Substitutions in a nanobody against a Syntrophorhabdus tail protein

Target, the tail protein from Syntrophorhabdus sp. PtaB.Bin047 (possibly a single domain of it): MSIEIADIRDALITQLKADTDITDIFSTRIDYGLGRNITQNMLPSCIRIVQLGRGVTATDAEIEAEFGSGYTWVWAHYRLHVIAIFEQSNEKTAEDAESDYDRKLRKAITKDRELGGLVTDIDIGRTVFRTHPEKDSTHYVILEITALTHERSDVR

Starting nanobody, numbered sequentially along the chain: QVQLVESGGGSVQAGGSLRLSCVASGDTFNISVMGWFRQAPGKEREGVAALLVYLDLPYYADSVKGRFTVSLDNAKNTVYLQMNSLKPEDTALYYCAASSSVDVDKFFGGEIDYWGQGTQVTVSA

Modelled complex:
Amino acid sequence: MSIEIADIRDALITQLKADTDITDIFSTRIDYGLGRNITQNMLPSCIRIVQLGRGVTATDAEIEAEFGSGYTWVWAHYRLHVIAIFEQSNEKTAEDAESDYDRKLRKAITKDRELGGLVTDIDIGRTVFRTHPEKDSTHYVILEITALTHERSDVR
Amino acid sequence: QVQLVESGGGSVQAGGSLRLSCVASGDTFNISVMGWFRQAPGKEREGVAALLVYLDLPYYADSVKGRFTVSLDNAKNTVYLQMNSLKPEDTALYYCAASSSVDVDKFFGGEIDYWGQGTQVTVSA
């Protein structure tokens, strides 16, 4: 079966839900999809996973030639964001939480960098902290995720 | 590479409305913020509105807050700027802009990866 970005999204959710440091904060409020409005089932804190897309990084012409199968092997990257969302009115407490959540998310995501063998590796890029533009008690911790795969492709 | 193509500019009397469109094409999966800048004659280019695309969160310059709305049509890779209650001071060349960074503050500071060619908006008294 081919790899889909949704499979990577779902594996990330499963891995986060298996981490006690994560579930102590976010409980079972770890899901995909995100909109502008914060809904009641997201409070007081949640994790949302947003899928961005897939790109081909490189084509492995040596493997293709050696096997003579007519398939092309490619290195692909899948971009996703892992986003912690939480309510906190106290600015200093919010800053401490942002740092704590960044650290715990990075640890949980890298505990199995292969997502049970679904991908070759996961890279965590930068973390960005934001507040909601109209509600300064709503905070976002955004981790940029790149999943690397080596895939057989019918498309050259 | 990403290409941005604006449309919808024109002339309107004060108090009127215009909607600008910006179609993004190319390797758009790396875009995290899209938005609009403007440059009036003799002035520096300034940020007008920004949308943190995947969160659908809009941010605005104070001068346009309440009058302008930035929005996205994901199916068409198109960002809109709805401009209501237009004033002569809004007269400018409007640019679509996109950045791979999720940092909206840096976006408004002009850290932009892709620029459109601009579309003219003229508001007469």

Every structure and every effect on binding described here is computed by a predictive model, and none is measured.

1. The substitutions Phe29→Ser/Ser100→Arg are predicted to be tolerated, with no real change from the starting design. In the binder's CDR1, Phe29 rests against target Leu52 and Gly53, and serine trades that contact for a hydrogen bond to the backbone of Leu52. In CDR3, Ser100 only grazes target Arg79, whereas Arg100 hydrogen-bonds to it through its own main chain. Binder Tyr59 loses a hydrogen bond to the backbone of target Thr131. Gains and losses may cancel, and the starting design is retained.

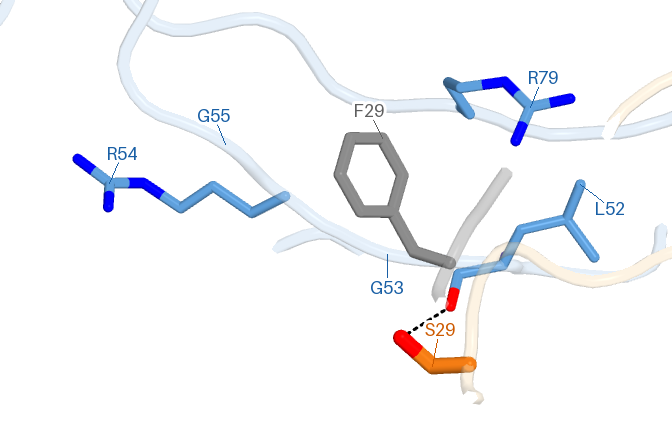
Phe29→Ser near target Leu52, Gly53 and Arg79, with the old side chain in gray, the new one in orange and target residues in blue. Here and below, any dashes link polar atoms that lie close in one sampled model; the text follows the consensus of the predictions, so the two can differ.

2. Phe29→Leu, made alone, is expected to leave affinity about the same. Leucine is hydrophobic but smaller than phenylalanine, and keeps only a faint contact with target Leu52. Two hydrogen bonds also disappear, from the main chain of binder Asn30 to target Arg79 and from binder Tyr59 to the target's Thr131 backbone. Since the design fares no worse, the ring at position 29 seems to contribute little. The starting design stays in place.

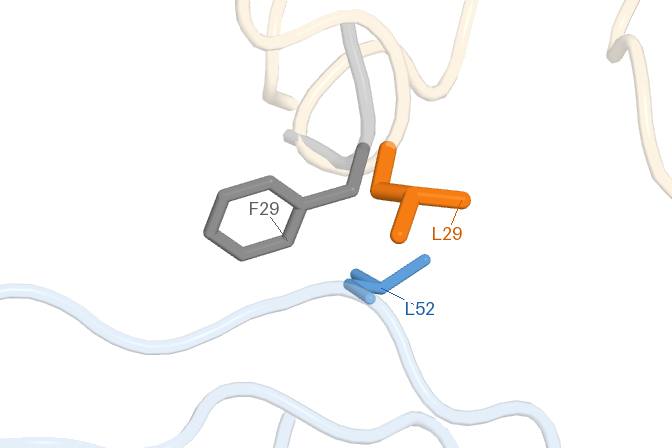
Phe29→Leu beside target Leu52, with the old binder laid onto the new pose.

3. Tyr54→Leu/Leu55→Thr, in CDR2, is predicted to be severely damaging. Before the change, binder Tyr54 lies against target Val50, and binder Leu55 meets a hydrophobic patch made of target Leu34, Ile83 and Tyr140. Afterwards the model cannot place the nanobody with confidence, so the new contacts are unknown. Both side chains shrink, and threonine brings a hydroxyl to a largely nonpolar surface. Poorer coverage of that surface is a plausible cause, though either substitution could be responsible. Both are discarded.

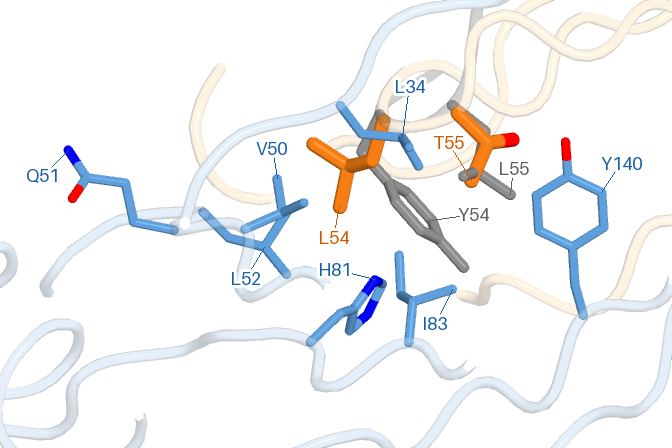
Tyr54→Leu/Leu55→Thr with target Leu34, Val50, Ile83 and Tyr140.

4. Lys106→Glu is expected to enhance affinity. Lys106, in the binder's CDR3, has no lasting contact with the target, but glutamate forms a salt bridge with Arg126 in a target loop. Binder Asn30 also gains a contact against target Arg79. This face of the target carries several arginines, so exchanging a positive charge for a negative one makes chemical sense, and the new ion pair is the likely source of the gain. The Glu106 variant becomes the best design so far.

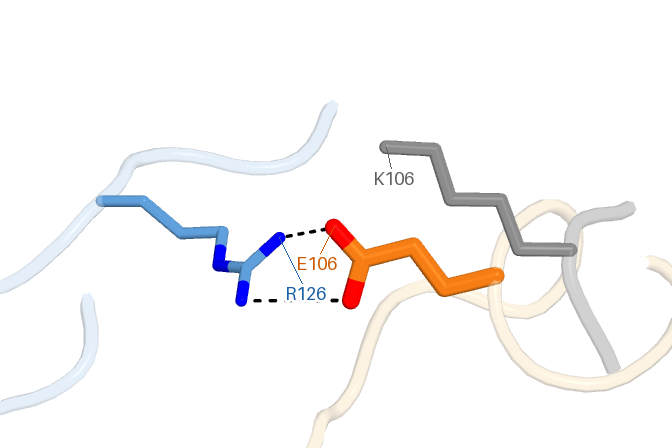
Lys106→Glu with target Arg126.

5. A large loss of affinity is expected from Val102→Tyr/Asp105→Gln. In the best design so far, Val102 of CDR3 sits among the target strand residues His81, Val128, Ile142 and Glu144, and its main chain hydrogen-bonds to Glu144. Binder Asp105 forms a salt bridge with target Arg130. The variant has no reliably predicted binding mode. Tyrosine may be too bulky for the space that valine fills, and neutral glutamine cannot form the ion pair, but this step does not separate the two effects. Neither substitution is kept.

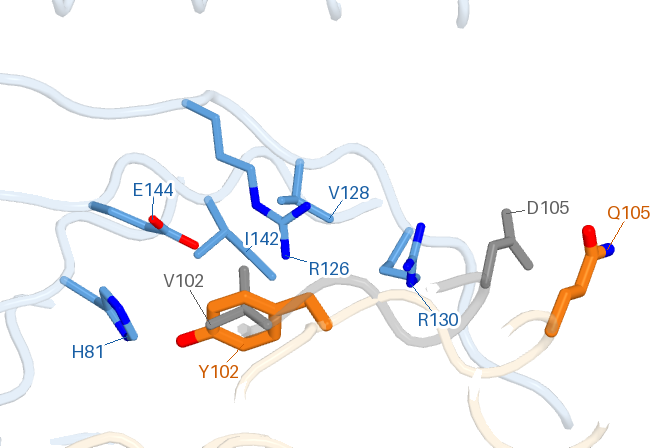
Val102→Tyr/Asp105→Gln with target His81, Val128, Arg130, Ile142 and Glu144.

6. Tyr59→Gln is predicted to be damaging. Tyr59, in the binder's CDR2, lies against target Arg130 and Pro133 and hydrogen-bonds to the backbone of Thr131. With glutamine there, the nanobody's placement becomes uncertain. Glutamine can make hydrogen bonds, but it lacks the flat aromatic face that suits arginine and proline neighbors. The Thr131 bond vanishes without a net penalty in steps 1 and 2, which suggests that the ring is the more important loss. Tyr59 stays.

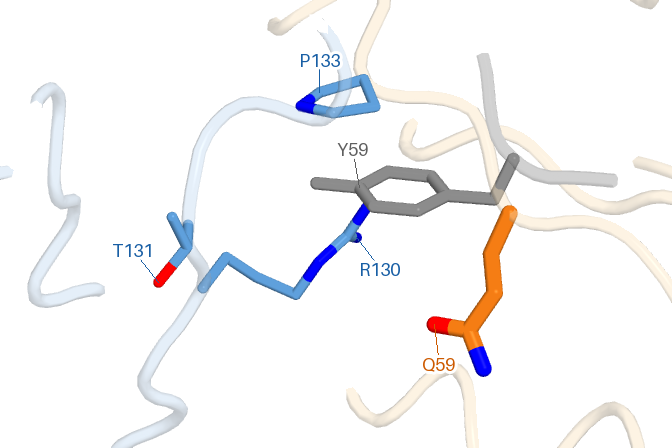
Tyr59→Gln with target Arg130, Thr131 and Pro133.

7. Tyr59→Val/Ser101→Asp is expected to reduce affinity sharply. Valine is too short to be likely to reproduce the tyrosine's contacts with target Arg130, Thr131 and Pro133. Ser101, in the binder's CDR3, brushes target Arg126 and Glu144, so an aspartate there could meet both attraction and repulsion. No dependable complex emerges to show which applies. Losing Tyr59 is a likely contributor, given step 6, while the share of Asp101 is unknown. The pair is set aside.

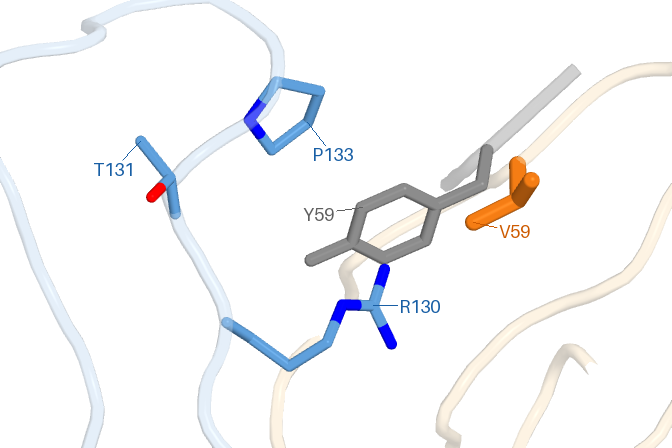
Tyr59→Val with target Arg130, Thr131 and Pro133.

8. Asp56→Tyr is predicted to be tolerated. In CDR2, binder Asp56 leans on Arg36, a target loop residue, and forms a salt bridge with it. Tyrosine makes no persistent contact with the target, yet the design fares about as well. This ion pair therefore appears dispensable, perhaps because exposed charges are already well solvated by water. A salt bridge seen in a structure need not add much to binding. The best design so far keeps Asp56.

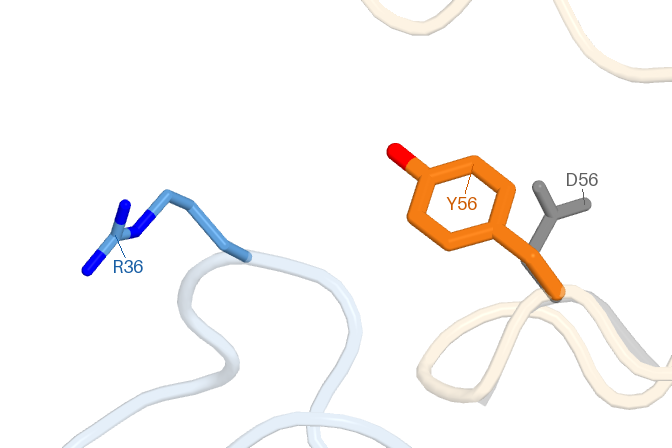
Asp56→Tyr beside target Arg36.

9. Little change in affinity is expected from Tyr54→Met. The binder's tyrosine contacts target Val50 and Leu52, and methionine reaches both. In CDR3, binder Val102 loses its contact with target Glu144, and binder Asp103 loses one with target Val128, at no evident net cost. A long, flexible hydrophobic side chain can apparently stand in for the ring here. It offers no advantage, so Tyr54 remains.

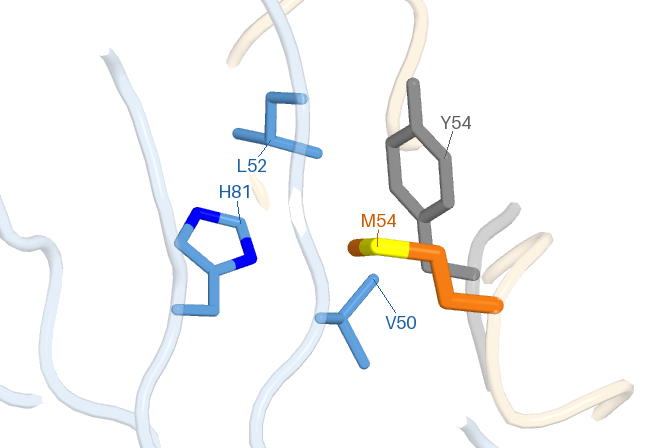
Tyr54→Met with target Val50, Leu52 and His81.

10. Ser32→Ala/Glu106→Leu is expected to reduce affinity. Ser32, in the binder's CDR1, lightly touches target Leu52 and His81, and alanine retains only the His81 contact. Leucine at binder position 106 comes just within reach of target Arg126 and cannot replace the glutamate's salt bridge. Binder Asn30 also loses the contact with target Arg79 that it gained in step 4. Both gains of that step are thus undone, making the loss of Glu106 the likelier cause, although Ala32 may contribute. The variant is dropped.

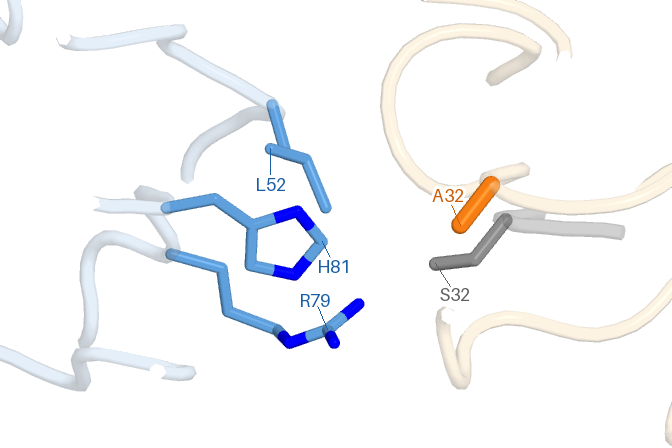
Ser32→Ala with target Leu52, Arg79 and His81.

11. The pair Ser32→Asp/Asp56→Gly is predicted to be tolerated, with no clear gain. In place of the serine's light contacts, binder Asp32 forms a salt bridge with target Arg79. Glycine at binder position 56 gives up the salt bridge with target Arg36 and remains only marginally in contact. One ion pair may offset the other, but step 8 suggests that the Arg36 pair is worth little, so the new one may be modest too. The best design so far is unchanged.

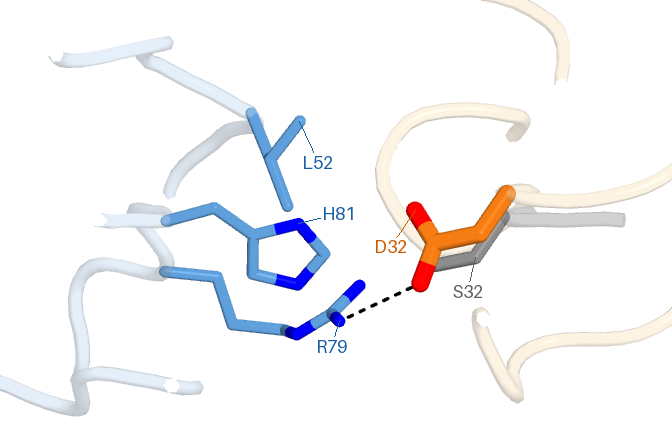
Ser32→Asp with target Leu52, Arg79 and His81.

12. Ser99→Ala/Val102→Pro, in CDR3, is predicted to be advantageous. Neither serine nor alanine at binder position 99 has a stable contact with the target. Pro102 keeps the valine's contacts with target His81, Val128, Ile142 and Glu144, but loses the main-chain hydrogen bond to Glu144, as expected of a residue without an amide hydrogen. Binder Tyr54 gains a hydrogen bond to target His81 and a contact with Ile83, while binder Phe29 and Asn30 lose contacts with target Gly53 and Arg79, respectively. Proline is compact and may stiffen the loop in a shape that fits, though Ala99 could also act on loop conformation. Both substitutions are carried forward.

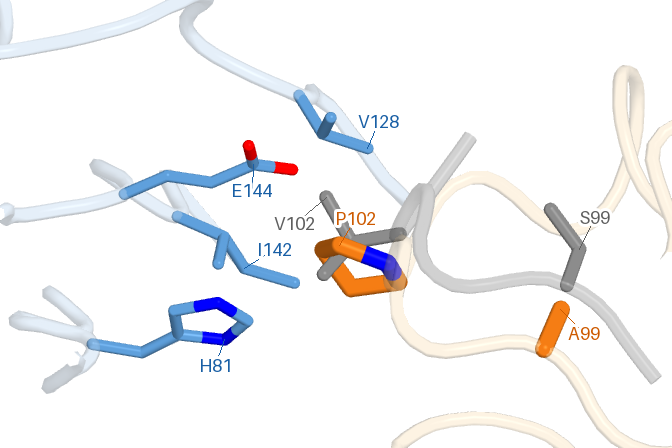
Ser99→Ala/Val102→Pro with target His81, Val128, Ile142 and Glu144.

13. Enhanced affinity is expected from Asp56→Asn/Ser100→Arg. Binder Asn56 still lies against target Arg36, without the salt bridge. Ser100 has only glancing contacts with target Arg79 and His81, whereas Arg100 rests against Arg79 and hydrogen-bonds to it through the binder's main chain. This brings two positive charges close together, but arginines can stack, and the added contact may outweigh the repulsion. Arg100 brings no net gain in step 1, so its value may depend on the accompanying residues. This variant is now the best design so far.

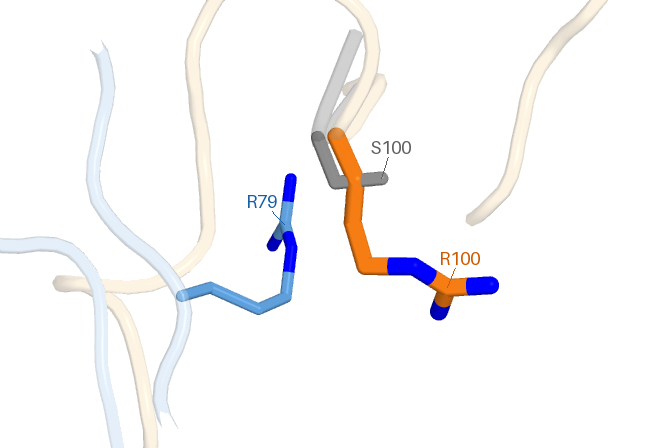
Ser100→Arg beside target Arg79.

14. Phe29→Leu/Asn30→Ser, in CDR1, is predicted to be advantageous. Binder Phe29 by now only skims target Gln51 and Leu52, and leucine does the same. Binder Ser30 preserves the main-chain hydrogen bond to target Arg79 but lacks the one made by the asparagine side chain. These contacts do not explain the improvement. Leu29 alone is neutral in step 2, but in a different background, so the credit cannot be assigned to Ser30. Both substitutions join the best design so far.

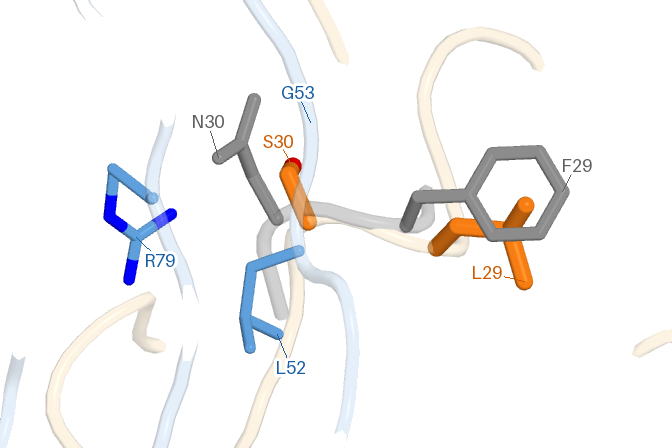
Phe29→Leu/Asn30→Ser with target Leu52, Gly53 and Arg79.

15. Asn56→Thr/Tyr59→Leu is predicted to be highly damaging. Binder Asn56 has only a slight contact with target Arg36. Binder Tyr59, by contrast, lies against target Arg130 and Pro133 and hydrogen-bonds to both Arg130 and the Thr131 backbone. The variant cannot be positioned reliably on the target. Position 56 has accepted very different residues, while every replacement of Tyr59 has accompanied a loss, so leucine is the likelier cause. Hydrophobicity alone seems insufficient at position 59. Neither substitution is adopted.

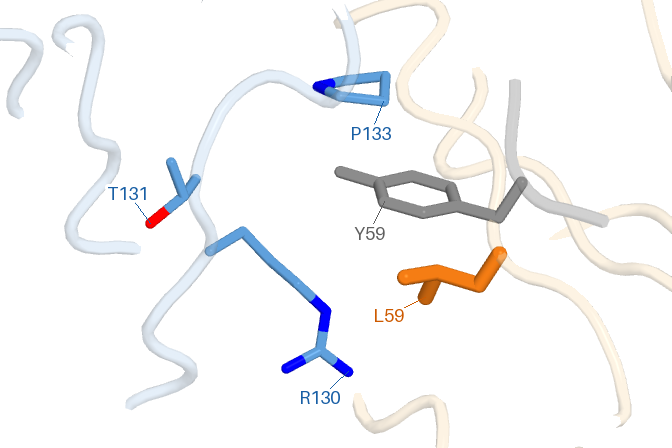
Tyr59→Leu with target Arg130, Thr131 and Pro133.

16. Asn56→Asp, which restores the starting residue, is predicted to be tolerated. Like asparagine, the aspartate only brushes target Arg36, and the earlier salt bridge does not return. Binder Pro58 loses its contact with target Pro133 without an evident penalty. The charge at binder position 56 thus seems to matter little, which points to Arg100 as the more probable source of the gain in step 13. Asn56 is retained.

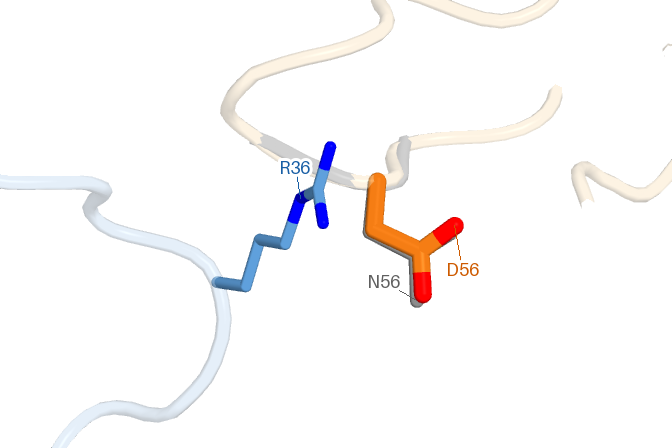
Asn56→Asp beside target Arg36.

17. Leu55→Gln/Leu57→Ile, in CDR2, is expected to reduce affinity greatly. Binder Leu55 contacts target Leu34 and Tyr140, and binder Leu57 fits against target His132, Pro133 and Tyr140, so the two leucines share one aromatic partner. The model finds no convincing arrangement for the variant. Glutamine puts a polar amide on a hydrophobic patch, recalling the threonine of step 3. Isoleucine stays nonpolar but branches nearer the backbone, which could spoil a close fit. Either or both may be at fault, and the leucines are kept.

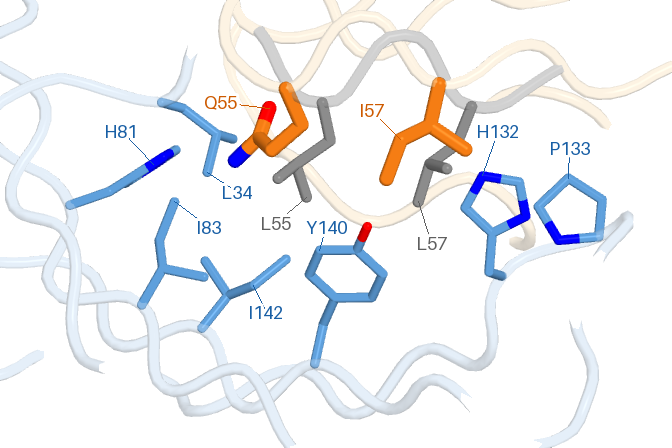
Leu55→Gln/Leu57→Ile with target Leu34, His132, Pro133 and Tyr140.

18. Severe damage is predicted for Leu52→Phe/Leu57→Asn. The binder's own Leu52, in CDR2, makes only light contact with target Arg130 and Ile142, and a larger ring might crowd its surroundings. Asparagine at binder position 57 replaces the nonpolar side chain that covers target His132, Pro133 and Tyr140 with a polar one. The variant's placement is too uncertain to check either explanation. The result is consistent with a need for Leu57, although that residue is never changed alone. The pair is discarded.

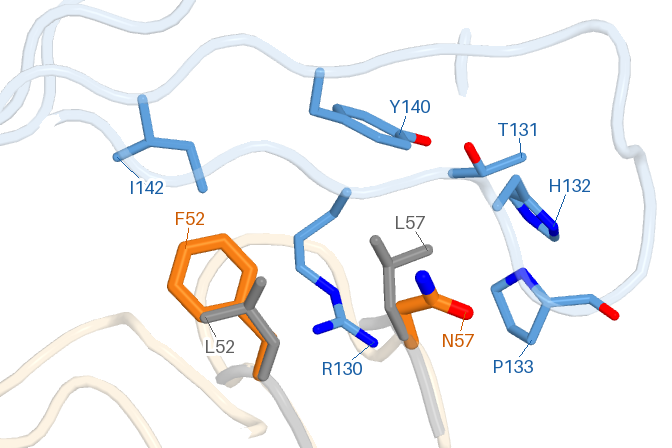
Leu52→Phe/Leu57→Asn with target Arg130, His132, Pro133, Tyr140 and Ile142, the variant laid onto the earlier design's pose.

The best design overall is the one from step 14, carrying Phe29→Leu/Asn30→Ser/Asp56→Asn/Ser99→Ala/Ser100→Arg/Val102→Pro/Lys106→Glu. Its interface is modelled with confidence, and it is expected to have much higher affinity than the starting nanobody.

Final sequence: QVQLVESGGGSVQAGGSLRLSCVASGDTLSISVMGWFRQAPGKEREGVAALLVYLNLPYYADSVKGRFTVSLDNAKNTVYLQMNSLKPEDTALYYCAAARSPDVDEFFGGEIDYWGQGTQVTVSA

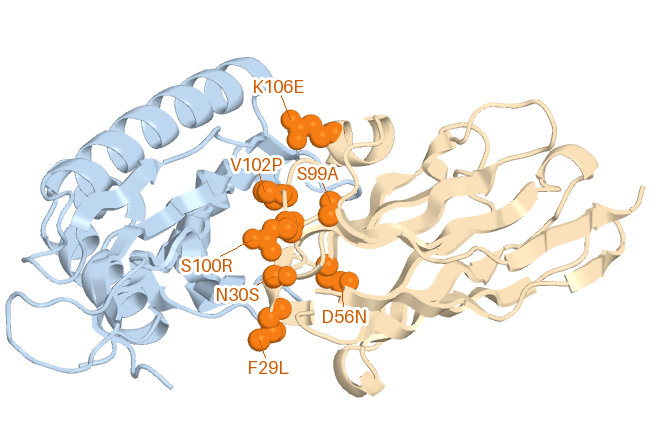
The whole final complex, with the target in pale blue, the binder in pale orange and the side chains that differ from the start as orange spheres.

Against this target, the predictions favor a CDR2 that covers the nonpolar surface. Binder position 54 suits a large hydrophobic side chain, with tyrosine contacting target Leu34, Val50 and Ile83 and hydrogen-bonding to His81. Leucines at binder positions 55 and 57 share target Tyr140, and binder Tyr59 lies against target Arg130 and Pro133. In CDR3, the predictions favor a compact nonpolar residue, proline or valine, at position 102, facing target His81, Val128, Ile142 and Glu144. They also favor acidic side chains at binder positions 105 and 106, paired with target Arg130 and Arg126, with the firmer evidence for Glu106. Target Arg79 is engaged by the main chain of binder Ser30 and Arg100, while binder positions 29 and 56 accept varied side chains.

The clearest change to avoid is replacing binder Tyr59 with a nonaromatic residue. Polar residues at binder position 55, any departure from Leu57, a bulky ring at 52 or 102, and loss of the charge at 105 or 106 are also disfavored in the predictions, though the evidence for these comes from paired substitutions.